A proline on a strand of the NADH-dependent FMN reductase SfnE lay at the heart of the target site, between a lysine and a leucine and beside a helix bearing alanines and glutamates. The binder was a 126-residue nanobody. All structures were computed, and every verdict on binding was a prediction drawn from a modeled interface, not a measurement.

Target sequence: MSTPLNVVALSGGTSRPSRTLALTEAILAELAEHLHIKPHLIELGEIARPLGSALWRSELPEAVEQQLRLVEKADLLVVTTPVYRGSFTGHFKHLFDLIGQDALVDTPVLLAATGGSERHALVLDHQLRPLFSFLQALTLPIGVFASQAEMADYRVSSAALAARIRLAAERAVPLFGAHHALRKSA

Starting nanobody: EVQLVESGGGLVQAGGSLRLFCAASGFIFRISLMAWLRQAPGKRREWVADINFDGNTNYADSVKDRFTISRDNAKNTVSLQMNSLKPEDTAIYFCARALNLWSDEPLENESDYAYWGQGTQVTVSS

Folding the sequences together gives this model.
């Protein structure tokens, strides 16, 4: 029996309720249908204040330092950000400014974002992918963008969005060898 | 909005059975770690049972072999089957969702839980 994959998901939203958190949880739930995983969820809003006050990683409280170590040890990293001013949030970027320079080399990363309309969908390729490519992460070719219209009552409500989430999860499976894959579920 | 709504409480004679239900909404239930806790009059809230998303369960020693926690991911419910009830089981029972999605250990502390229902009263008479 294989050791479950450490799947670490970062939700970049800072409020409750959050469409970004809902999307993050939906991606994790779908991954759990295809891979044997141990999920870890990091809500940026829960650590934003001590994170934002730190210029250097050594200034982080132990609880926040532990979150960064979870990111660095991930077998698969899921990063979800709301689109603020055409990009990821400042707090999202700051977390990755403090991550070790080589910590994400060859780490598989699933890119995701939420936005007010579909016109922001290219944020995945124009903002997120360049950041993680600089860190030499293995970004998955399928990312997930969710518009506000696709998420009624802070949950996935669009069949098209659900299909994109499933496709992203399915495309992650080949990265981890057959012994981590689950049998097809209904 | 995260909501947890308990039901199924009531008055029952010692030796009897009762089944509690918790309806969950406002979050992705099927990936969540869920639990039941209880608070007897004048006592601290204590953990009763928890269940991981994959169905693995843990029980407090005081209820082991009498209580069964289960989940229905299609209906977004967690339930607690309580058999062989004792007067000591009298308490308000709370449904809770853990702060973390995963734990290798039982989540025995109140601080392990981020969201709570309003509770349902269970009274076991002699």
């Amino acid at each position: 029996m294989s050791t479950p994959l450490n799947v670490v998901a970062l939700s970049g939203g800072t409020s409750r309720p959050s469409r970004t958190l809902a999307l993050t949880e939906a991606i994790l739930a779908e991954l759990a249908e295809h891979l044997h995983i141990k999920p870890h969820l990091i809500e940026l809003g829960e650590i934003a204040r001590p994170l934002g006050s730190a210029l250097w990683r050594s200034e982080l409280p132990e609880a926040v330092e532990q979150q960064l170590r979870l990111v660095e040890k991930a077998d698969l990293l899921v990063v979800t950000t709301p689109v603020y001013r055409g990009s990821f949030t400042g707090h999202f970027k700051h977390l990755f400014d403090l991550i070790g320079q080589d910590a994400l080399v060859d780490t598989p990363v699933l890119l995701a974002a939420t936005g007010g309309s579909e016109r922001h969908a290219l944020v995945l390729d124009h903002q997120l992918r360049p950041l993680f490519s600089f860190l030499q992460a293995l970004t998955l070719p399928i990312g997930v963008f969710a518009s506000q219209a696709e998420m009624a009552d802070y949950r996935v409500s669009s069949a098209a969005l659900a299909a994109r989430i499933r496709l992203a999860a399915e495309r992650a499976v080949p990265l981890f060898g057959a012994h981590h894959a689950l049998r097809k579920s209904a | 909005e995260v909501q947890l709504v308990e039901s199924g409480g009531g008055l029952v004679q010692a030796g009897g059975s009762l089944r509690l239900f918790c309806a969950a909404s406002g979050f992705i239930f099927r990936i969540s770690l869920m639990a039941w806790l209880r608070q007897a009059p004048g006592k601290r809230r204590e953990w009763v049972a928890d269940i991981n998303f994959d169905g693995n369960t843990n029980y407090a020693d005081s209820v082991k072999d009498r209580f069964t926690i289960s989940r229905d991911n299609a209906k977004n419910t967690v339930s607690l089957q309580m058999n062989s009830l004792k007067p000591e089981d009298t308490a308000i029972y709370f449904c809770a969702r853990a702060l973390n999605l995963w734990s290798d250990e039982p989540l025995e502390n109140e601080s392990d839980y981020a969201y709570w229902g309003q509770g349902t009263q269970v009274t076991v008479s002699s």

Numbering runs sequentially along each chain and follows no antibody scheme. At the start, binder residues I31, F53, L101 and W102 surrounded that proline, target P39. From CDR1, I28, R30 and I31 lay along the target helix, while from CDR3, R97 and D104 paired with target E25 and K38, respectively. Each mutation was made in the best design so far, called the parent, and judged against it.

## Trial 1: R97N

The CDR3 mutation R97N gave a far poorer predicted binder. Arginine had formed a salt bridge with E25 on the target helix, and with asparagine the nanobody could not be placed reliably. A short, neutral amide probably lacked both the reach and the charge to engage the glutamate.

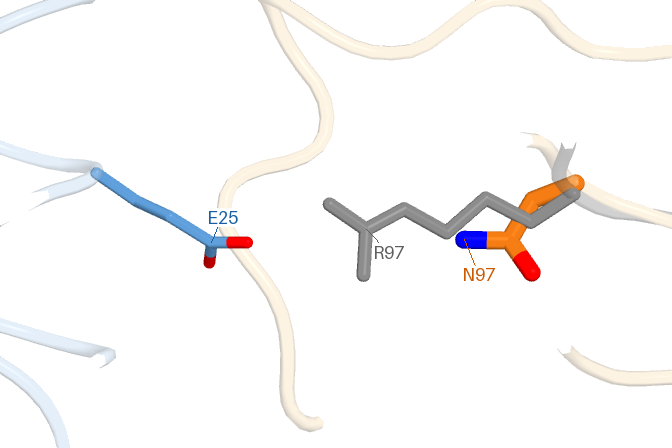
R97N near target E25, with the variant overlaid on the parent's pose, the old side chain in gray, the new one in orange and the target in blue. Dashes in these pictures mark polar contacts in a single prediction; the description keeps to bonds found in a majority of the models.

## Trial 2: D104W

With D104W, also in CDR3, the nanobody was a poorer predicted binder. The aspartate had paired with K38 on the target strand, whereas the variant had no dependable docking geometry. Tryptophan removed a complementary charge and added bulk, either of which could have contributed.

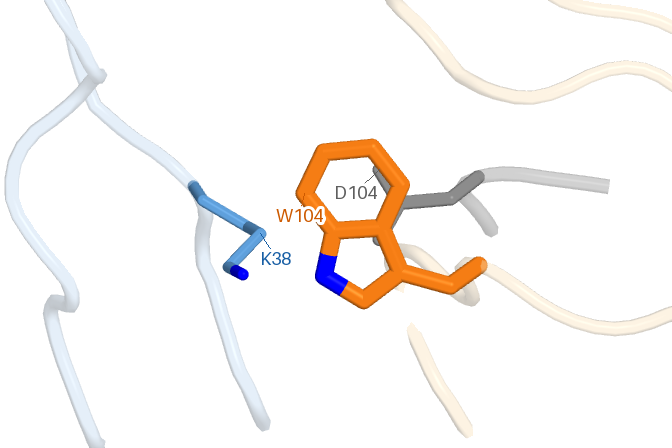
D104W beside target K38.

## Trial 3: W102Q

W102Q made the design a much poorer predicted binder. In the parent, this CDR3 tryptophan rested against target K38 and P39; the variant's placement was uncertain. An indole offers a broad face to a proline ring and the aliphatic stem of a lysine, and a narrow, polar glutamine presumably could not replace it.

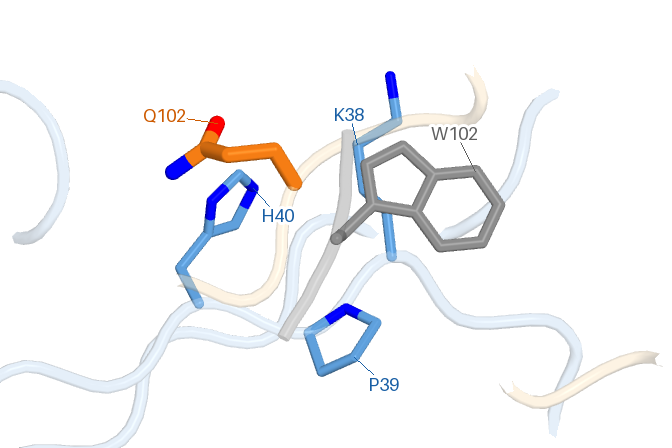
W102Q overlaid on the parent's pose, with target K38, P39 and H40.

## Trial 4: R97H

A poorer predicted binder resulted from R97H. The parent's salt bridge to target E25 gave way to an ill-defined complex. The penalty was smaller than with asparagine, but histidine is likewise shorter than arginine and mostly uncharged at neutral pH, suggesting that a long cation suited this position.

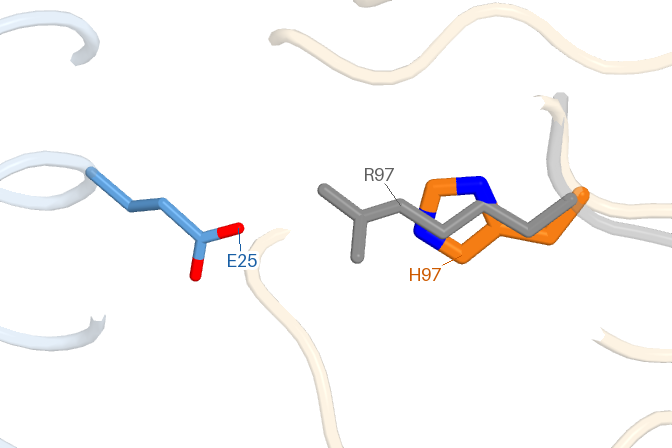
R97H next to target E25.

## Trial 5: W102L

The W102L variant was a far poorer predicted binder. Without the indole against target K38 and P39, no trustworthy arrangement emerged. Because nonpolar leucine fared badly, as polar glutamine had, the size and flat shape of tryptophan seemed to matter beyond hydrophobicity alone.

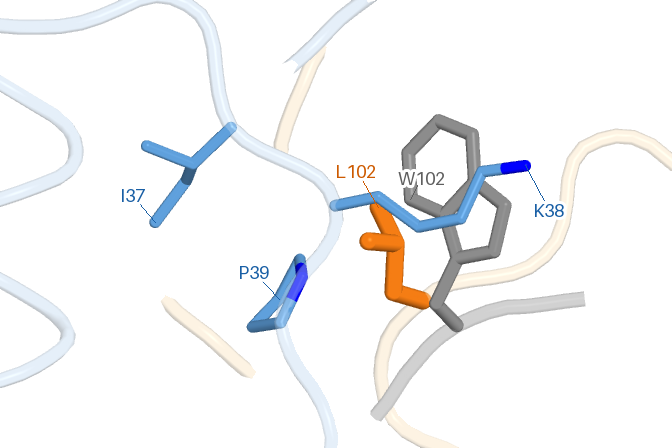
W102L superimposed on the parent's pose, with target I37, K38 and P39.

## Trial 6: L101W

L101W produced a poorer predicted binder, so the starting design remained the parent. The CDR3 leucine had nestled against target P39 and L41, a nonpolar patch on the strand. Tryptophan may have been hard to accommodate in this background, although the model was too uncertain to show how it sat.

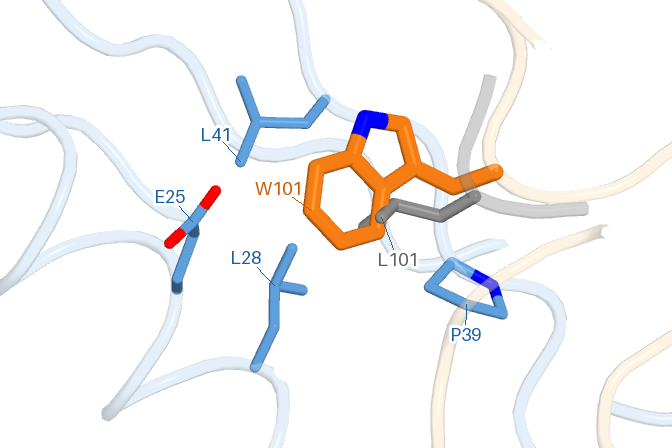
L101W among target E25, L28, P39 and L41.

## Trial 7: L99R

L99R yielded a better predicted binder and was carried forward. Neither leucine nor arginine at this CDR3 position touched the target consistently, so direct contacts did not explain the gain. An effect on loop conformation or overall charge was possible.

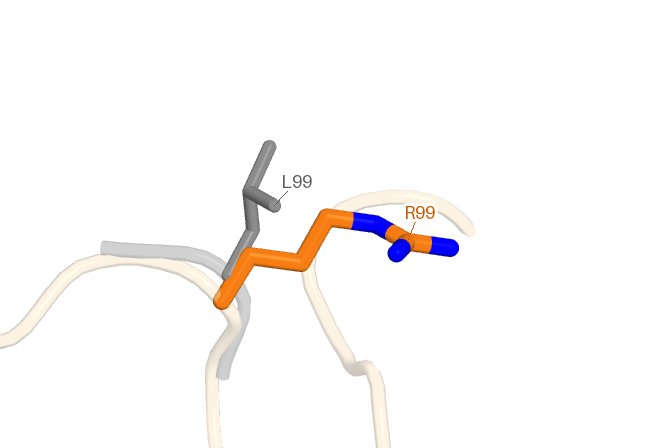
L99R, with no target residue near enough to be drawn.

## Trial 8: F53M

Adding F53M in CDR2 made a better predicted binder, and F53M/L99R became the parent. Phenylalanine had touched target A32 and P39. Methionine kept only the proline contact, but neighboring binder residue D54 gained a hydrogen bond to target H36. The slimmer, more flexible side chain may have let the loop settle into a more favorable position.

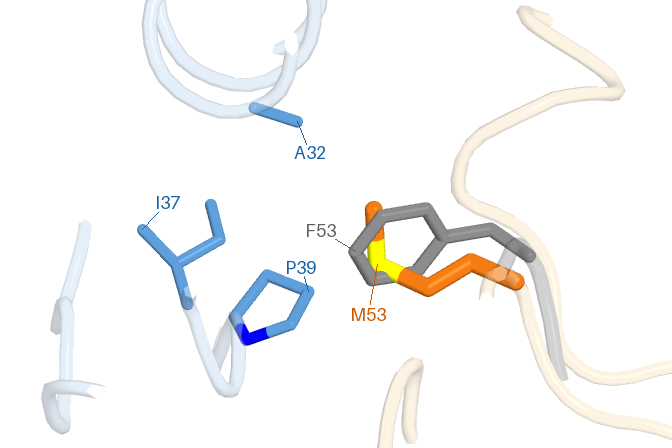
F53M with target A32, I37 and P39.

## Trial 9: L101I

The nanobody carrying L101I was a much poorer predicted binder. Isoleucine still met target P39 but no longer reached L41, and the salt bridge from binder R97 to target E25 disappeared. Although it is an isomer of leucine, isoleucine branches nearer the backbone, which may have disturbed how CDR3 lay on the strand.

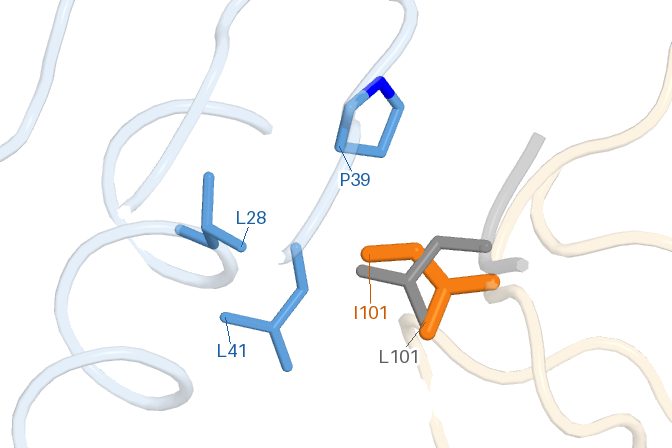
L101I beside target L28, P39 and L41.

## Trial 10: R30Y

R30Y, in CDR1, led to a poorer predicted binder. Arginine had formed a salt bridge with target E33. Tyrosine instead hydrogen-bonded to that glutamate and to the backbone of target A29, while leaning on target A29 and A32. These new contacts apparently did not compensate for the lost charge pair.

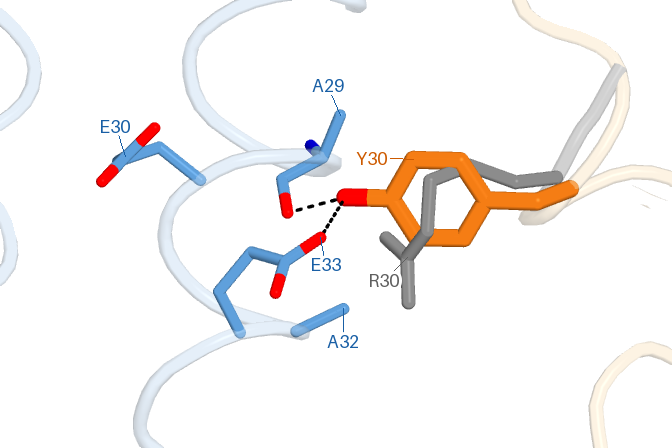
R30Y alongside target A29, E30, A32 and E33.

## Trial 11: Y115L

After Y115L the design was about as good a predicted binder as before, and the parent was retained. The tyrosine, at the end of CDR3, had hydrogen-bonded to R16 in a target loop, whereas leucine made no persistent contact. That bond therefore appeared to contribute little.

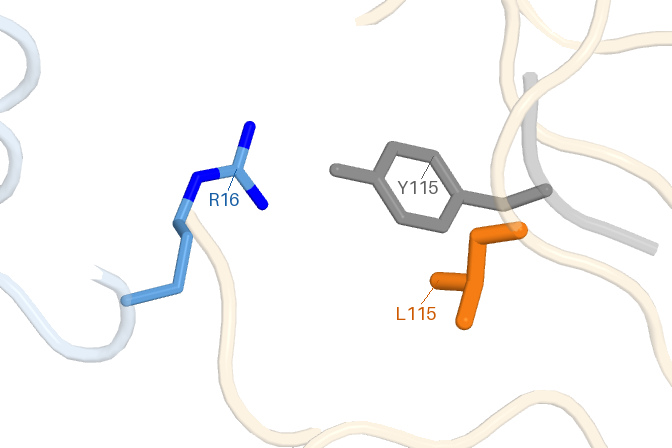
Y115L near target R16.

## Trial 12: D54H

D54H gave neither a better nor a poorer predicted binder and was not kept. In place of the aspartate's hydrogen bond to target H36, histidine lay against H36 and bonded to the backbone of target I37. Binder R30 and M53 gained packing against target E33 and I37, respectively, while binder R97 lost its salt bridge to target E25. The gains and losses may have canceled.

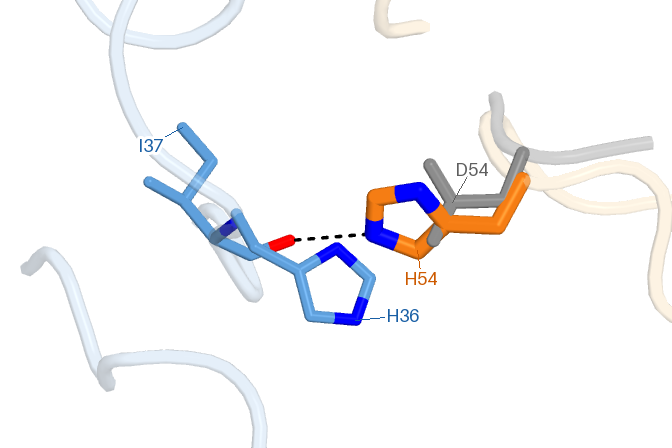
D54H with target H36 and I37.

## Trial 13: D104Q

D104Q left the nanobody a poorer predicted binder. The salt bridge to target K38 vanished, and glutamine found no lasting partner. Since both a modest amide and the bulky tryptophan of trial 2 had fallen short, loss of negative charge was the likeliest shared cause.

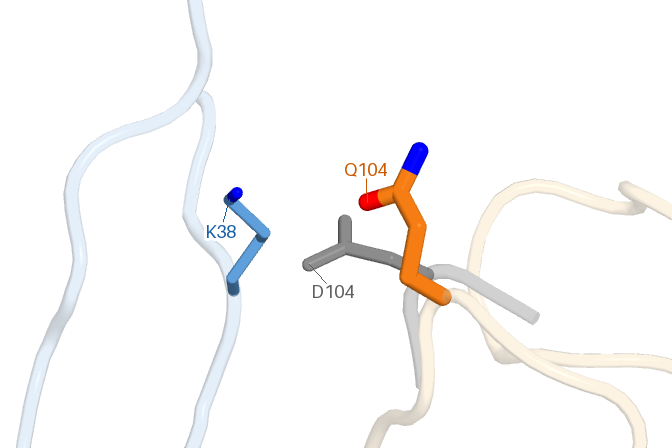
D104Q next to target K38.

## Trial 14: W102L

Repeated in the F53M/L99R parent, W102L again gave a far poorer predicted binder. Tryptophan had still covered target K38 and P39, and with leucine the complex was once more poorly defined. The improvements elsewhere had evidently not relieved the need for the large ring.

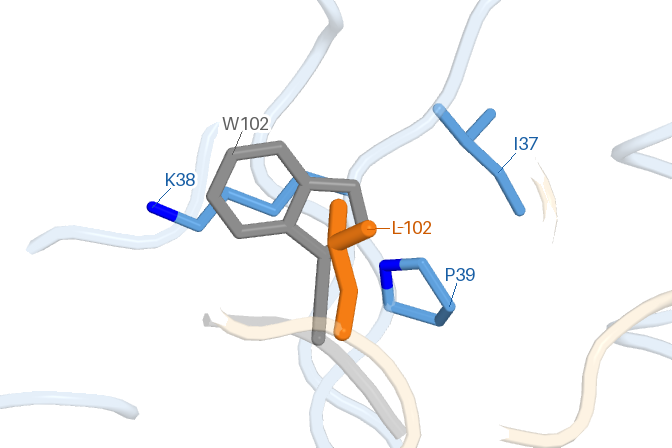
W102L beside target I37, K38 and P39.

## Trial 15: I28K

A much poorer predicted binder came from I28K in CDR1. Isoleucine had lain against target E25, A26 and A29, and the lysine variant adopted no convincing orientation. Despite the nearby glutamate, a long, charged side chain probably fitted badly so close to the alanines of the helix.

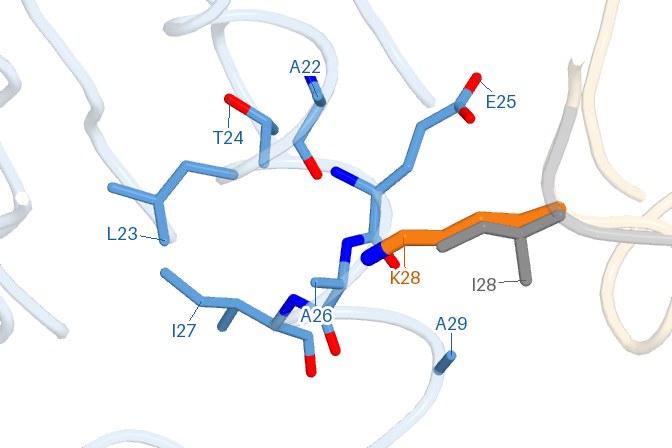
I28K overlaid on the parent's pose, with target helix residues including A22, E25, A26 and A29.

## Trial 16: L101W

In the F53M/L99R background, L101W was a comparable predicted binder to the parent and was not adopted. Tryptophan preserved the contacts with target P39 and L41 and also reached target E25, which lost its salt bridge to binder R97. Added packing may have offset that loss. The contrast with trial 6 showed that a mutation's predicted effect could depend on its parent.

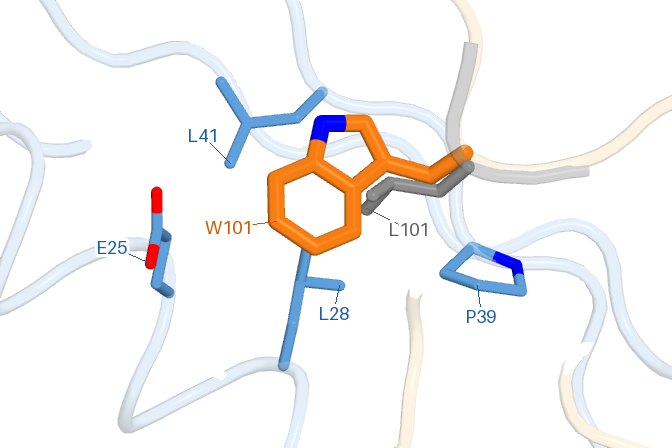
L101W with target E25, L28, P39 and L41.

## Trial 17: I28A

The I28A variant was a better predicted binder and replaced the parent. Alanine gave up the isoleucine's contacts with target A26 and A29 but stayed against E25 and added a backbone hydrogen bond to it. A small side chain plausibly let the CDR1 main chain approach the helix, an interpretation also consistent with the poor result for lysine.

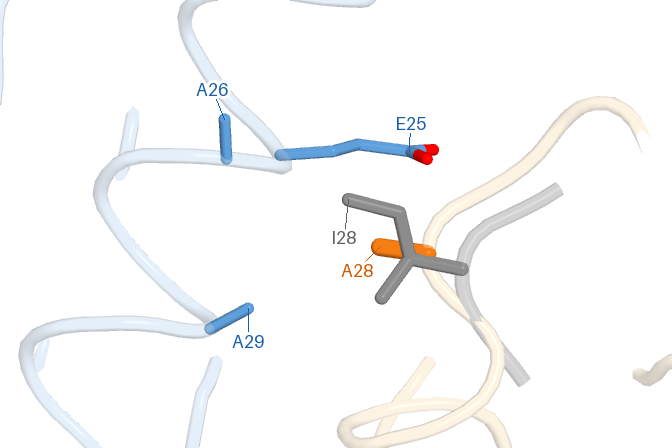
I28A against target E25, A26 and A29.

## What the predictions favored

The best design of the series was I28A/F53M/L99R, a far better predicted binder than the starting nanobody, with a confidently modeled interface.

Final sequence: EVQLVESGGGLVQAGGSLRLFCAASGFAFRISLMAWLRQAPGKRREWVADINMDGNTNYADSVKDRFTISRDNAKNTVSLQMNSLKPEDTAIYFCARARNLWSDEPLENESDYAYWGQGTQVTVSS

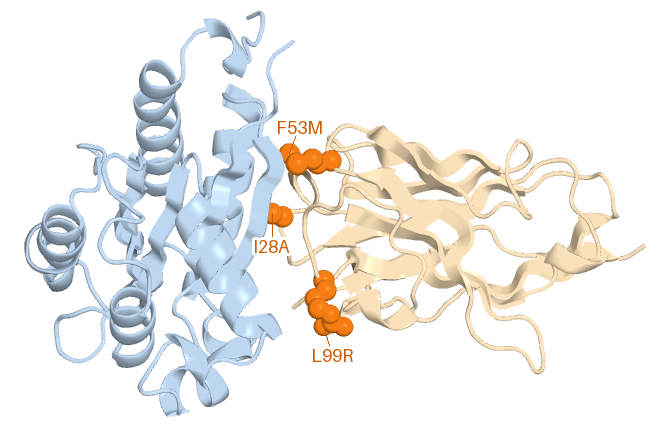
The whole final complex, with the target in pale blue, the binder in pale orange and the side chains of I28A/F53M/L99R as orange spheres.

Along the target strand, the predictions favored well-fitted nonpolar side chains: tryptophan at binder position 102 over target K38 and P39, leucine at 101 spanning target P39 and L41, and methionine rather than phenylalanine at 53. Against the helix, they favored a small alanine at binder position 28, with its backbone bonded to target E25. Binder I31 rested on target L28 and A29 but was never varied.

Around this core, the preferred charges complemented the target's, with binder R97 facing target E25, binder R30 facing target E33, and binder D104 facing target K38. Arginine also outperformed leucine at binder position 99 without a steady contact, whereas binder D54 and Y115 each tolerated the replacement tried.

The changes to avoid in the binder, by these predictions, were shrinking W102, placing isoleucine at 101 or lysine at 28, and exchanging R30, R97 or D104 for a neutral residue, even one that offered new contacts.